Researcher: Which surface does this nanobody cover on its target, a Streptomyces killer toxin-like beta/gamma crystallin domain-containing protein from Streptosporangiales?

Target: MALAAGAVVGVTTTANAAGTSPSTWGCYAQWWDTAFAGKCSKATQAIWPVYLYGDCAFELDLELGSYSLPKGYSGTFASSECTISVNQAYLLFS

Starting nanobody: QVQLQESGGGLVQAGGSLRLSCAASGSIDSDDAMGWYRQAPGKQREFVAISANLWTQEAGSVKGRFTISRDNAKNTVYLQMNSLEPEDTAVYYCNVFKEGSLYWGQGTQVTVSA

Predicted complex (target, then binder):
Amino acid sequence: MALAAGAVVGVTTTANAAGTSPSTWGCYAQWWDTAFAGKCSKATQAIWPVYLYGDCAFELDLELGSYSLPKGYSGTFASSECTISVNQAYLLFS
Amino acid sequence: QVQLQESGGGLVQAGGSLRLSCAASGSIDSDDAMGWYRQAPGKQREFVAISANLWTQEAGSVKGRFTISRDNAKNTVYLQMNSLEPEDTAVYYCNVFKEGSLYWGQGTQVTVSA
């Protein structure tokens, strides 16, 4: 039963992100096969505006925002998905 | 696995109000982001509102008219829609983002007549 004990089912989807953008003020973008998200790990200041961009394969880029984030924010503040796949995601602050 | 069911849509005259509900089944933490999106015919799905932990935000186009709220004990998110306009006509979708995956509801139709 190699799969039952040695495999962690559903684990690490967040740990296995296809990519992560550079962090700015503790906030960054992550992306997977079709999903992308804006996240912070304890934002070092209040931030406004914040936009999350997803560069989608074979379709127009997706833009979400604007967001206003409090200092110290931790967690996901934005998410969406591409139809086919995500090439990359990133944040803009203006 | 997460399943989402929206309810509360319908036909309403301009200036009216509706309250949408989205109940989640499955394991949802309070810091899993839940949100509302909408899609009108021929348009891309657009952000309406999001709730994560104690933080919420509504899109600028609906700010002041729409308010997201969340009842973590019921795994339910709500969208109170006031001062509805014909331009708000769309299918409204709830989602939750959990561990790299987005889970979507089936959508509920909101139609605002002039």

Modeller: It covers several strands and an adjoining loop. Numbering is sequential along each chain, with no antibody scheme. The nanobody's F47, W55 and Q57 meet the target loop around Y67, while its A33, Y37, I50, F97, L102 and W104 lie against the strands, mainly target T76 to E81. All structures and effects on binding here are computed, not measured.

Researcher: What do D29S in CDR1 and E99D in CDR3 do?

Modeller: They are predicted to be harmless, with no gain, and are not kept. Position 29 has no stable contact either way, and the shorter acid at 99 grazes target A15 instead of T13 and T14.

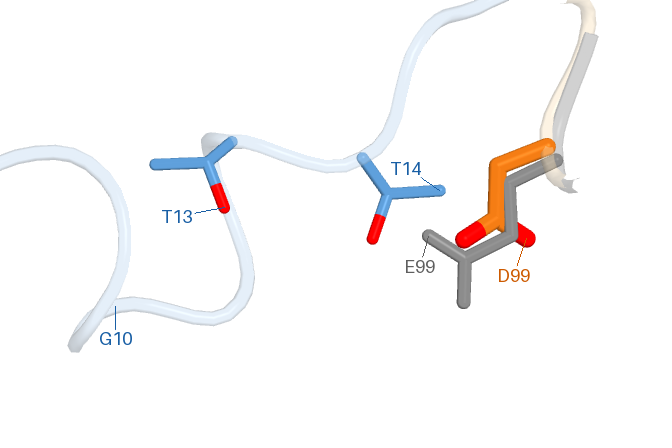
E99D near target G10, T13 and T14, with the old side chain gray, the new orange and target residues blue. Here and below, any dashes link polar atoms that lie close in one sampled model; the text follows the consensus of the predictions, so the two can differ.

Researcher: And E99D with A52V in CDR2?

Modeller: This pair ranks far better and becomes the parent sequence, the base for further substitutions. Valine, like alanine, only brushes target Y73 and T76, so the contacts don't explain the gain. Since E99D also features in the neutral round, valine is the likelier contributor, perhaps by stiffening CDR2 with its branched side chain.

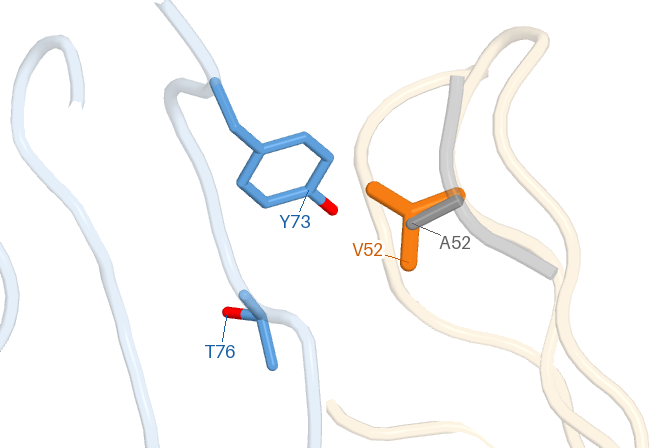
A52V beside target Y73 and T76.

Researcher: What about A33H with G100W?

Modeller: They are predicted to weaken binding greatly. A33 rests on target T76 and G100 skims target W32 and A35, but the variant has no reliable placement. Large rings may not fit at one or both sites.

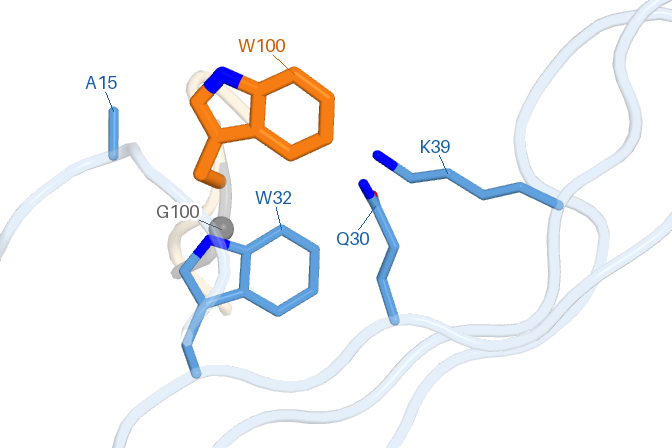
G100W laid onto the parent's pose, near target Q30, W32 and K39.

Researcher: A33I with L102R in CDR3?

Modeller: That ranks far worse. In the parent sequence, A33 meets target T76 and L102 lies against target S80 and E81. Arginine could in principle pair with that glutamate, but no dependable pose emerges to support this.

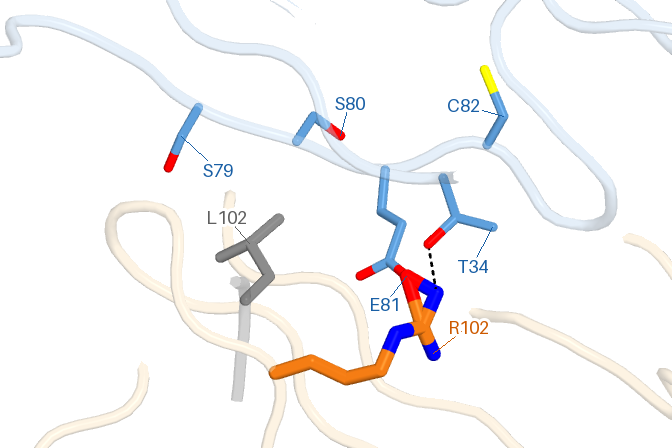
L102R near target S79, S80 and E81.

Researcher: Suppose V52A restores alanine, alongside L102M?

Modeller: The variant underperforms badly in silico. Methionine keeps leucine's contacts and adds target S79, and alanine still brushes target Y73 and T76. The contacts leave the drop unexplained; it fits a role for V52, though methionine may share the blame.

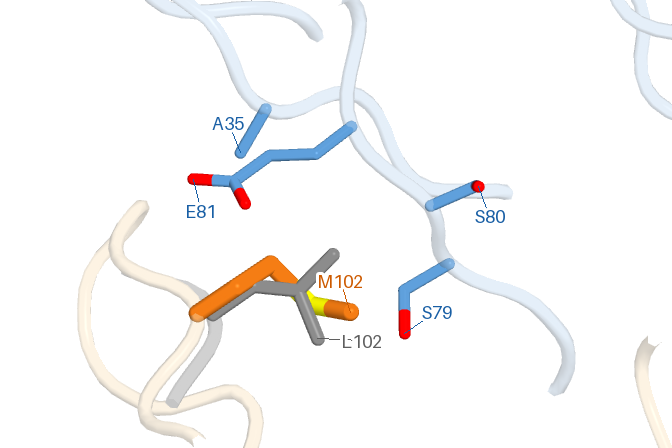
L102M beside target A35, S79, S80 and E81.

Researcher: How do W55F and D99E fare?

Modeller: They are predicted to impair binding severely. W55 in CDR2 lies against target L69, Y73 and F77, whereas phenylalanine reaches only P70 and Y73. The nanobody's Q57 also loses its hydrogen bond to the target's S66 backbone. Position 99 stays peripheral, so the smaller ring is the more plausible cause.

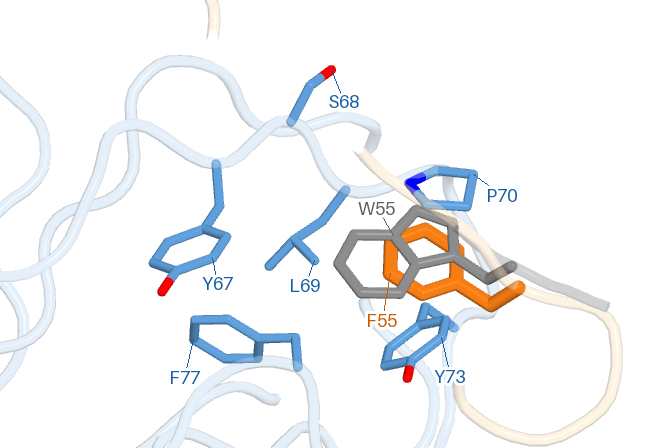
W55F among target Y67, L69, P70, Y73 and F77.

Researcher: V52I with L102F?

Modeller: This round ranks far worse. Both residues grow, one beside target Y73 and T76, the other against target S80 and E81. Crowding is possible, but the pose is too uncertain to assign new contacts.

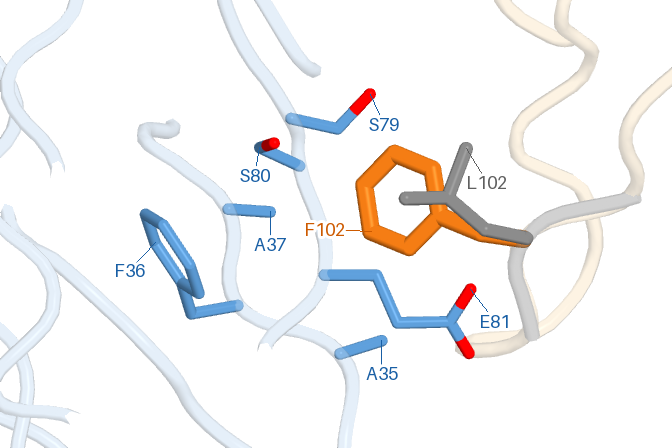
L102F laid onto the parent's pose, near target A35, S79, S80 and E81.

Researcher: I50V in CDR2 with F97Y in CDR3?

Modeller: Together they are predicted to be very harmful. I50 normally contacts target F77, and F97 sits against target W32, A37 and S79. The variant cannot be placed confidently; valine may leave a gap, or tyrosine's hydroxyl may lack a partner.

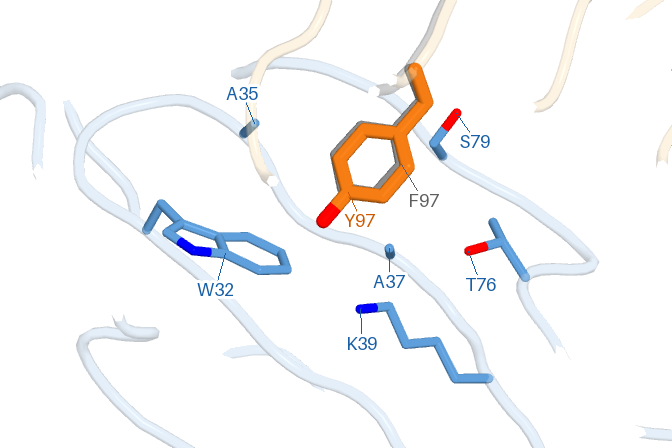
F97Y laid onto the parent's pose, near target W32, A37 and S79.

Researcher: What happens with A33P and L54G?

Modeller: They rank far worse. Proline still meets target T76, and position 54 has no lasting contact before or after, so the contacts offer no explanation. Proline restricts the backbone and glycine loosens it, which might disturb CDR1 or CDR2.

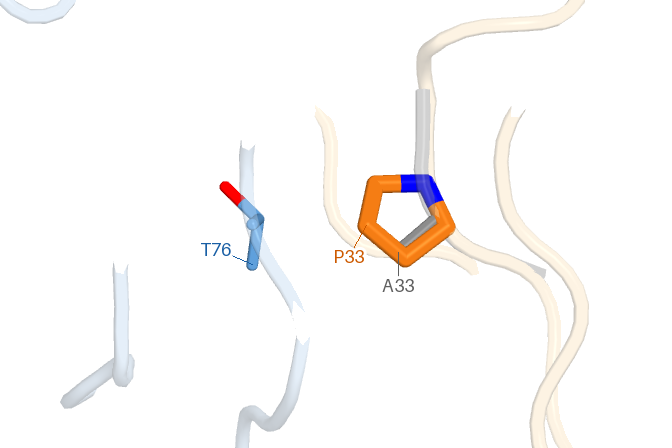
A33P beside target T76.

Researcher: And A33G with L102S?

Modeller: Predicted binding weakens sharply, and no clear pose remains. Glycine removes the methyl group facing target T76, while serine removes most of the side chain against target S80 and E81. Either loss could matter.

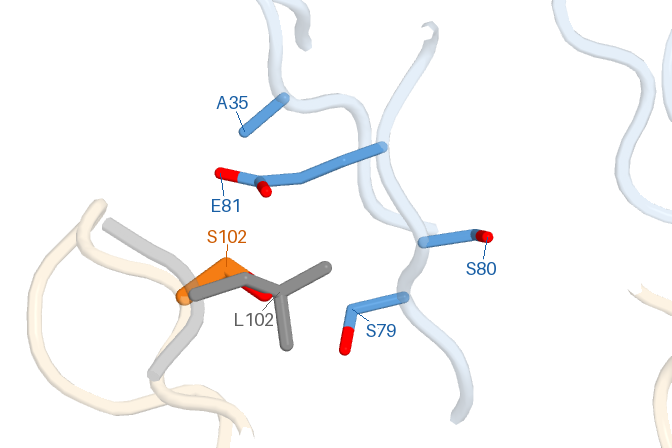
L102S near target A35, S79, S80 and E81.

Researcher: L54S in CDR2 with S101K in CDR3?

Modeller: This pair is predicted to improve binding and becomes the parent sequence. Neither position touches the target steadily, before or after, although the nanobody's W55 regains a contact with target P70 that was lost in round two. An indirect effect on loop shape is plausible, but neither substitution can be credited alone.

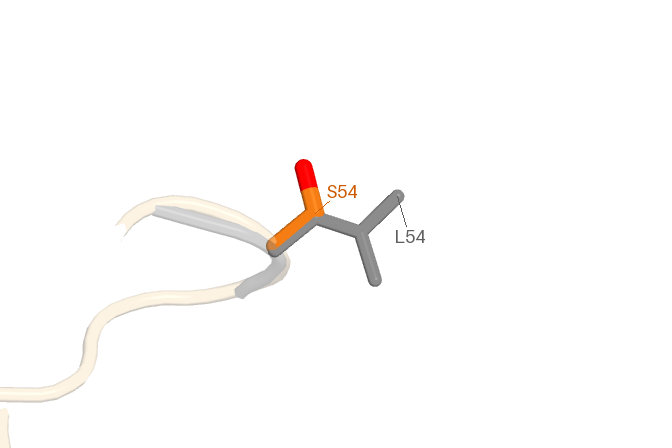
L54S, with no target residue close enough to draw.

Researcher: What about W55F, now with L102K?

Modeller: It underperforms heavily in silico, with no trustworthy pose. In this parent sequence, W55 hydrogen-bonds to the target's S68 backbone and contacts its L69, P70, Y73 and F77, while L102 spans target S79 to E81. Phenylalanine lacks tryptophan's breadth and ring NH, and lysine adds a charge that may be costly to bury.

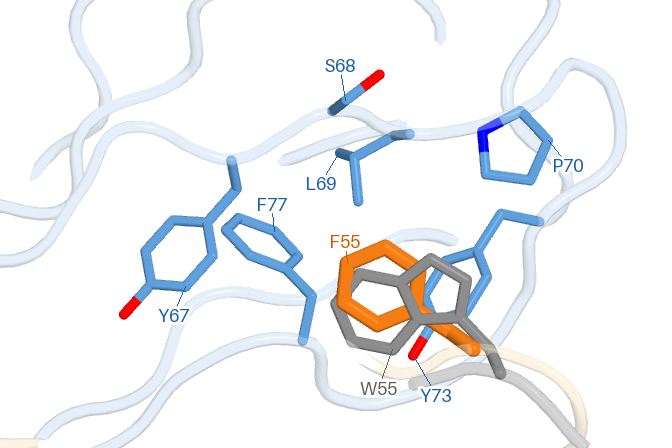
W55F near target S68, L69, P70, Y73 and F77.

Researcher: Q57N with F97M?

Modeller: That ranks far worse, leaving the new contacts uncertain. Q57 lies on target Y67 and hydrogen-bonds to the backbone of target S66 and S68, which asparagine may be too short to reach. Methionine replaces the flat ring against target W32, A37 and S79 with a flexible chain.

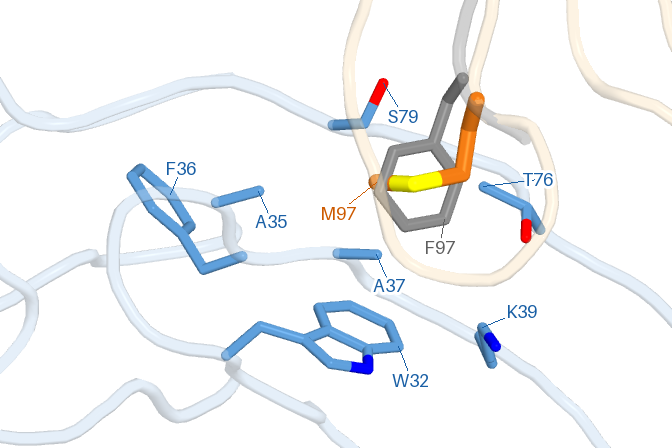
F97M near target W32, A37 and S79.

Researcher: V52I with S54G?

Modeller: The pair is predicted to be very harmful, and the nanobody finds no convincing position. V52 only grazes target Y73 and T76, and S54 has no stable contact, so contacts explain little. Both substitutions appear in earlier poor variants, suggesting that CDR2 is sensitive to bulk or flexibility.

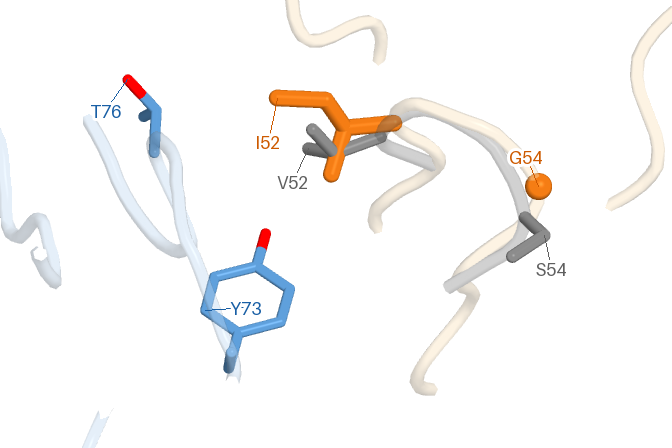
V52I and S54G, with target Y73 and T76.

Researcher: I50F with Q57T?

Modeller: They are predicted to impair binding greatly. With no reliable pose, the reasons are tentative: phenylalanine may crowd target F77, where isoleucine fits, and threonine may fall short of the backbone at target S66 and S68.

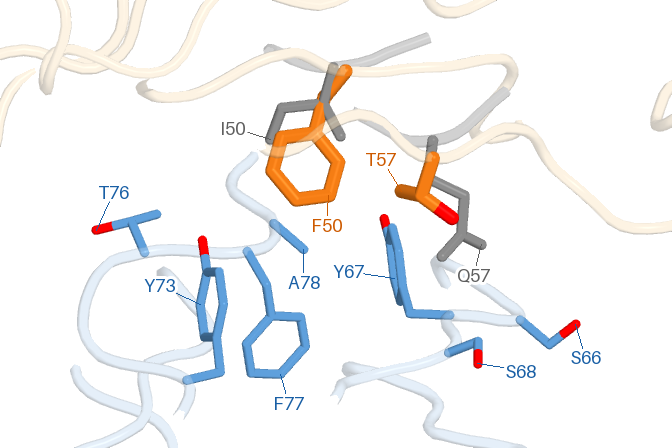
I50F and Q57T near target S66, Y67, S68 and F77.

Researcher: D99E with L102A?

Modeller: They rank about the same as the parent sequence, which stays. Alanine keeps only target E81 of leucine's partners, and E99 brushes target A15, where D99 has no steady contact. New packing of nanobody F47 on target L64 and nanobody W104 on target E81 may compensate. Leucine at 102 therefore looks dispensable in this setting.

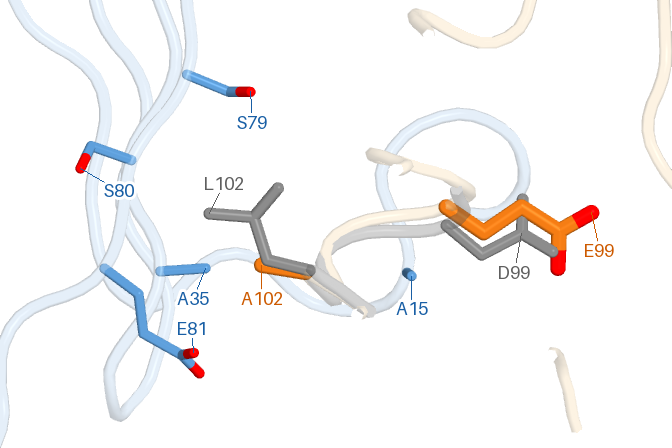
L102A and D99E, with target A15, S79, S80 and E81.

Researcher: W55I with G100I?

Modeller: That variant underperforms by a wide margin in silico and has no settled pose. Isoleucine at 55 cannot supply tryptophan's broad ring or a side-chain hydrogen bond to target S68. At 100, it may crowd target W32 and A35, which glycine just skims.

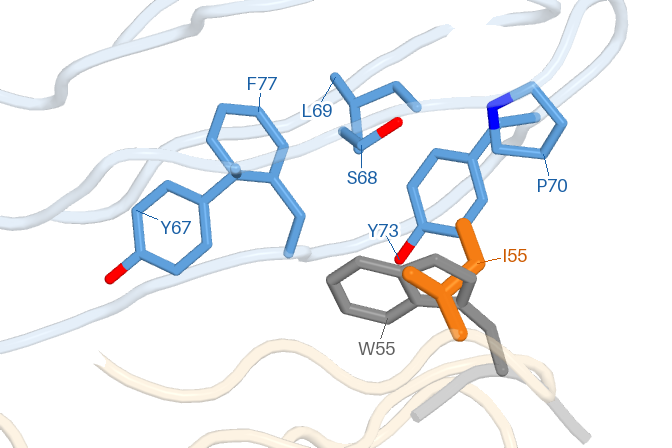
W55I near target S68, L69, P70, Y73 and F77.

Researcher: I50T with V52L?

Modeller: They rank far worse, again without a dependable pose. Threonine brings a hydroxyl to the hydrophobic contact with target F77, and leucine may be too long beside target Y73 and T76.

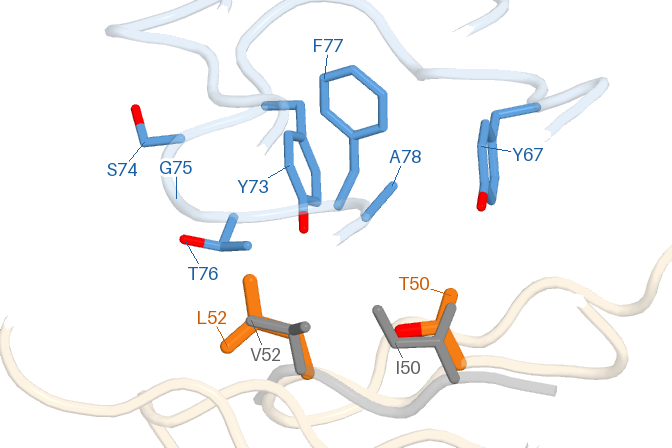
V52L and I50T near target Y73, T76 and F77.

Researcher: Which design comes out best overall?

Modeller: The one carrying A52V, L54S, E99D and S101K. It ranks far better than the start, and its interface is predicted with confidence.

Final nanobody: QVQLQESGGGLVQAGGSLRLSCAASGSIDSDDAMGWYRQAPGKQREFVAISVNSWTQEAGSVKGRFTISRDNAKNTVYLQMNSLEPEDTAVYYCNVFKDGKLYWGQGTQVTVSA

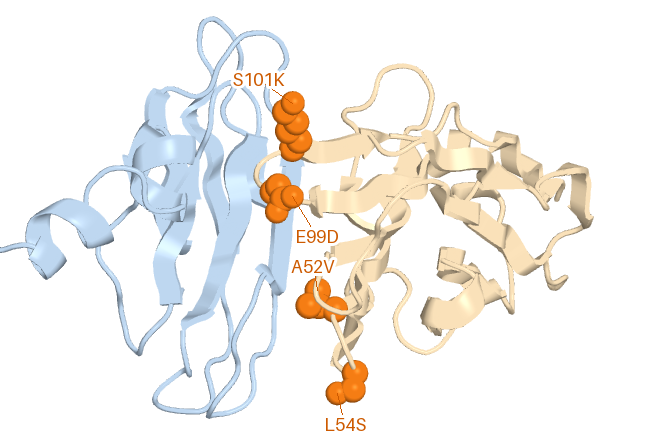
The final complex, with the target pale blue, the nanobody pale orange and side chains that differ from the start as orange spheres.

Researcher: So what does this target want from a binder?

Modeller: At the target's loop, the predictions favor tryptophan at nanobody position 55 and glutamine at 57, both combining packing with hydrogen bonds to the target backbone. Over the strands, they favor a small alanine at 33, a hydrophobic isoleucine at 50 and phenylalanine's flat ring at 97. Framework aromatics Y37, F47 and W104 complete the interface, though none is varied.

The predicted gains come from the margins of that interface: valine at 52 paired with aspartate at 99, and serine at 54 paired with lysine at 101. Position 99 appears to accept either acid, and 102 leucine or alanine. Because substitutions come in pairs, individual blame is uncertain, but the predictions disfavor designs that shrink 55 or 57, replace 33, 50 or 97, put glycine at 54, exceed valine's size at 52, add bulk at 100, or place a long or aromatic side chain at 102.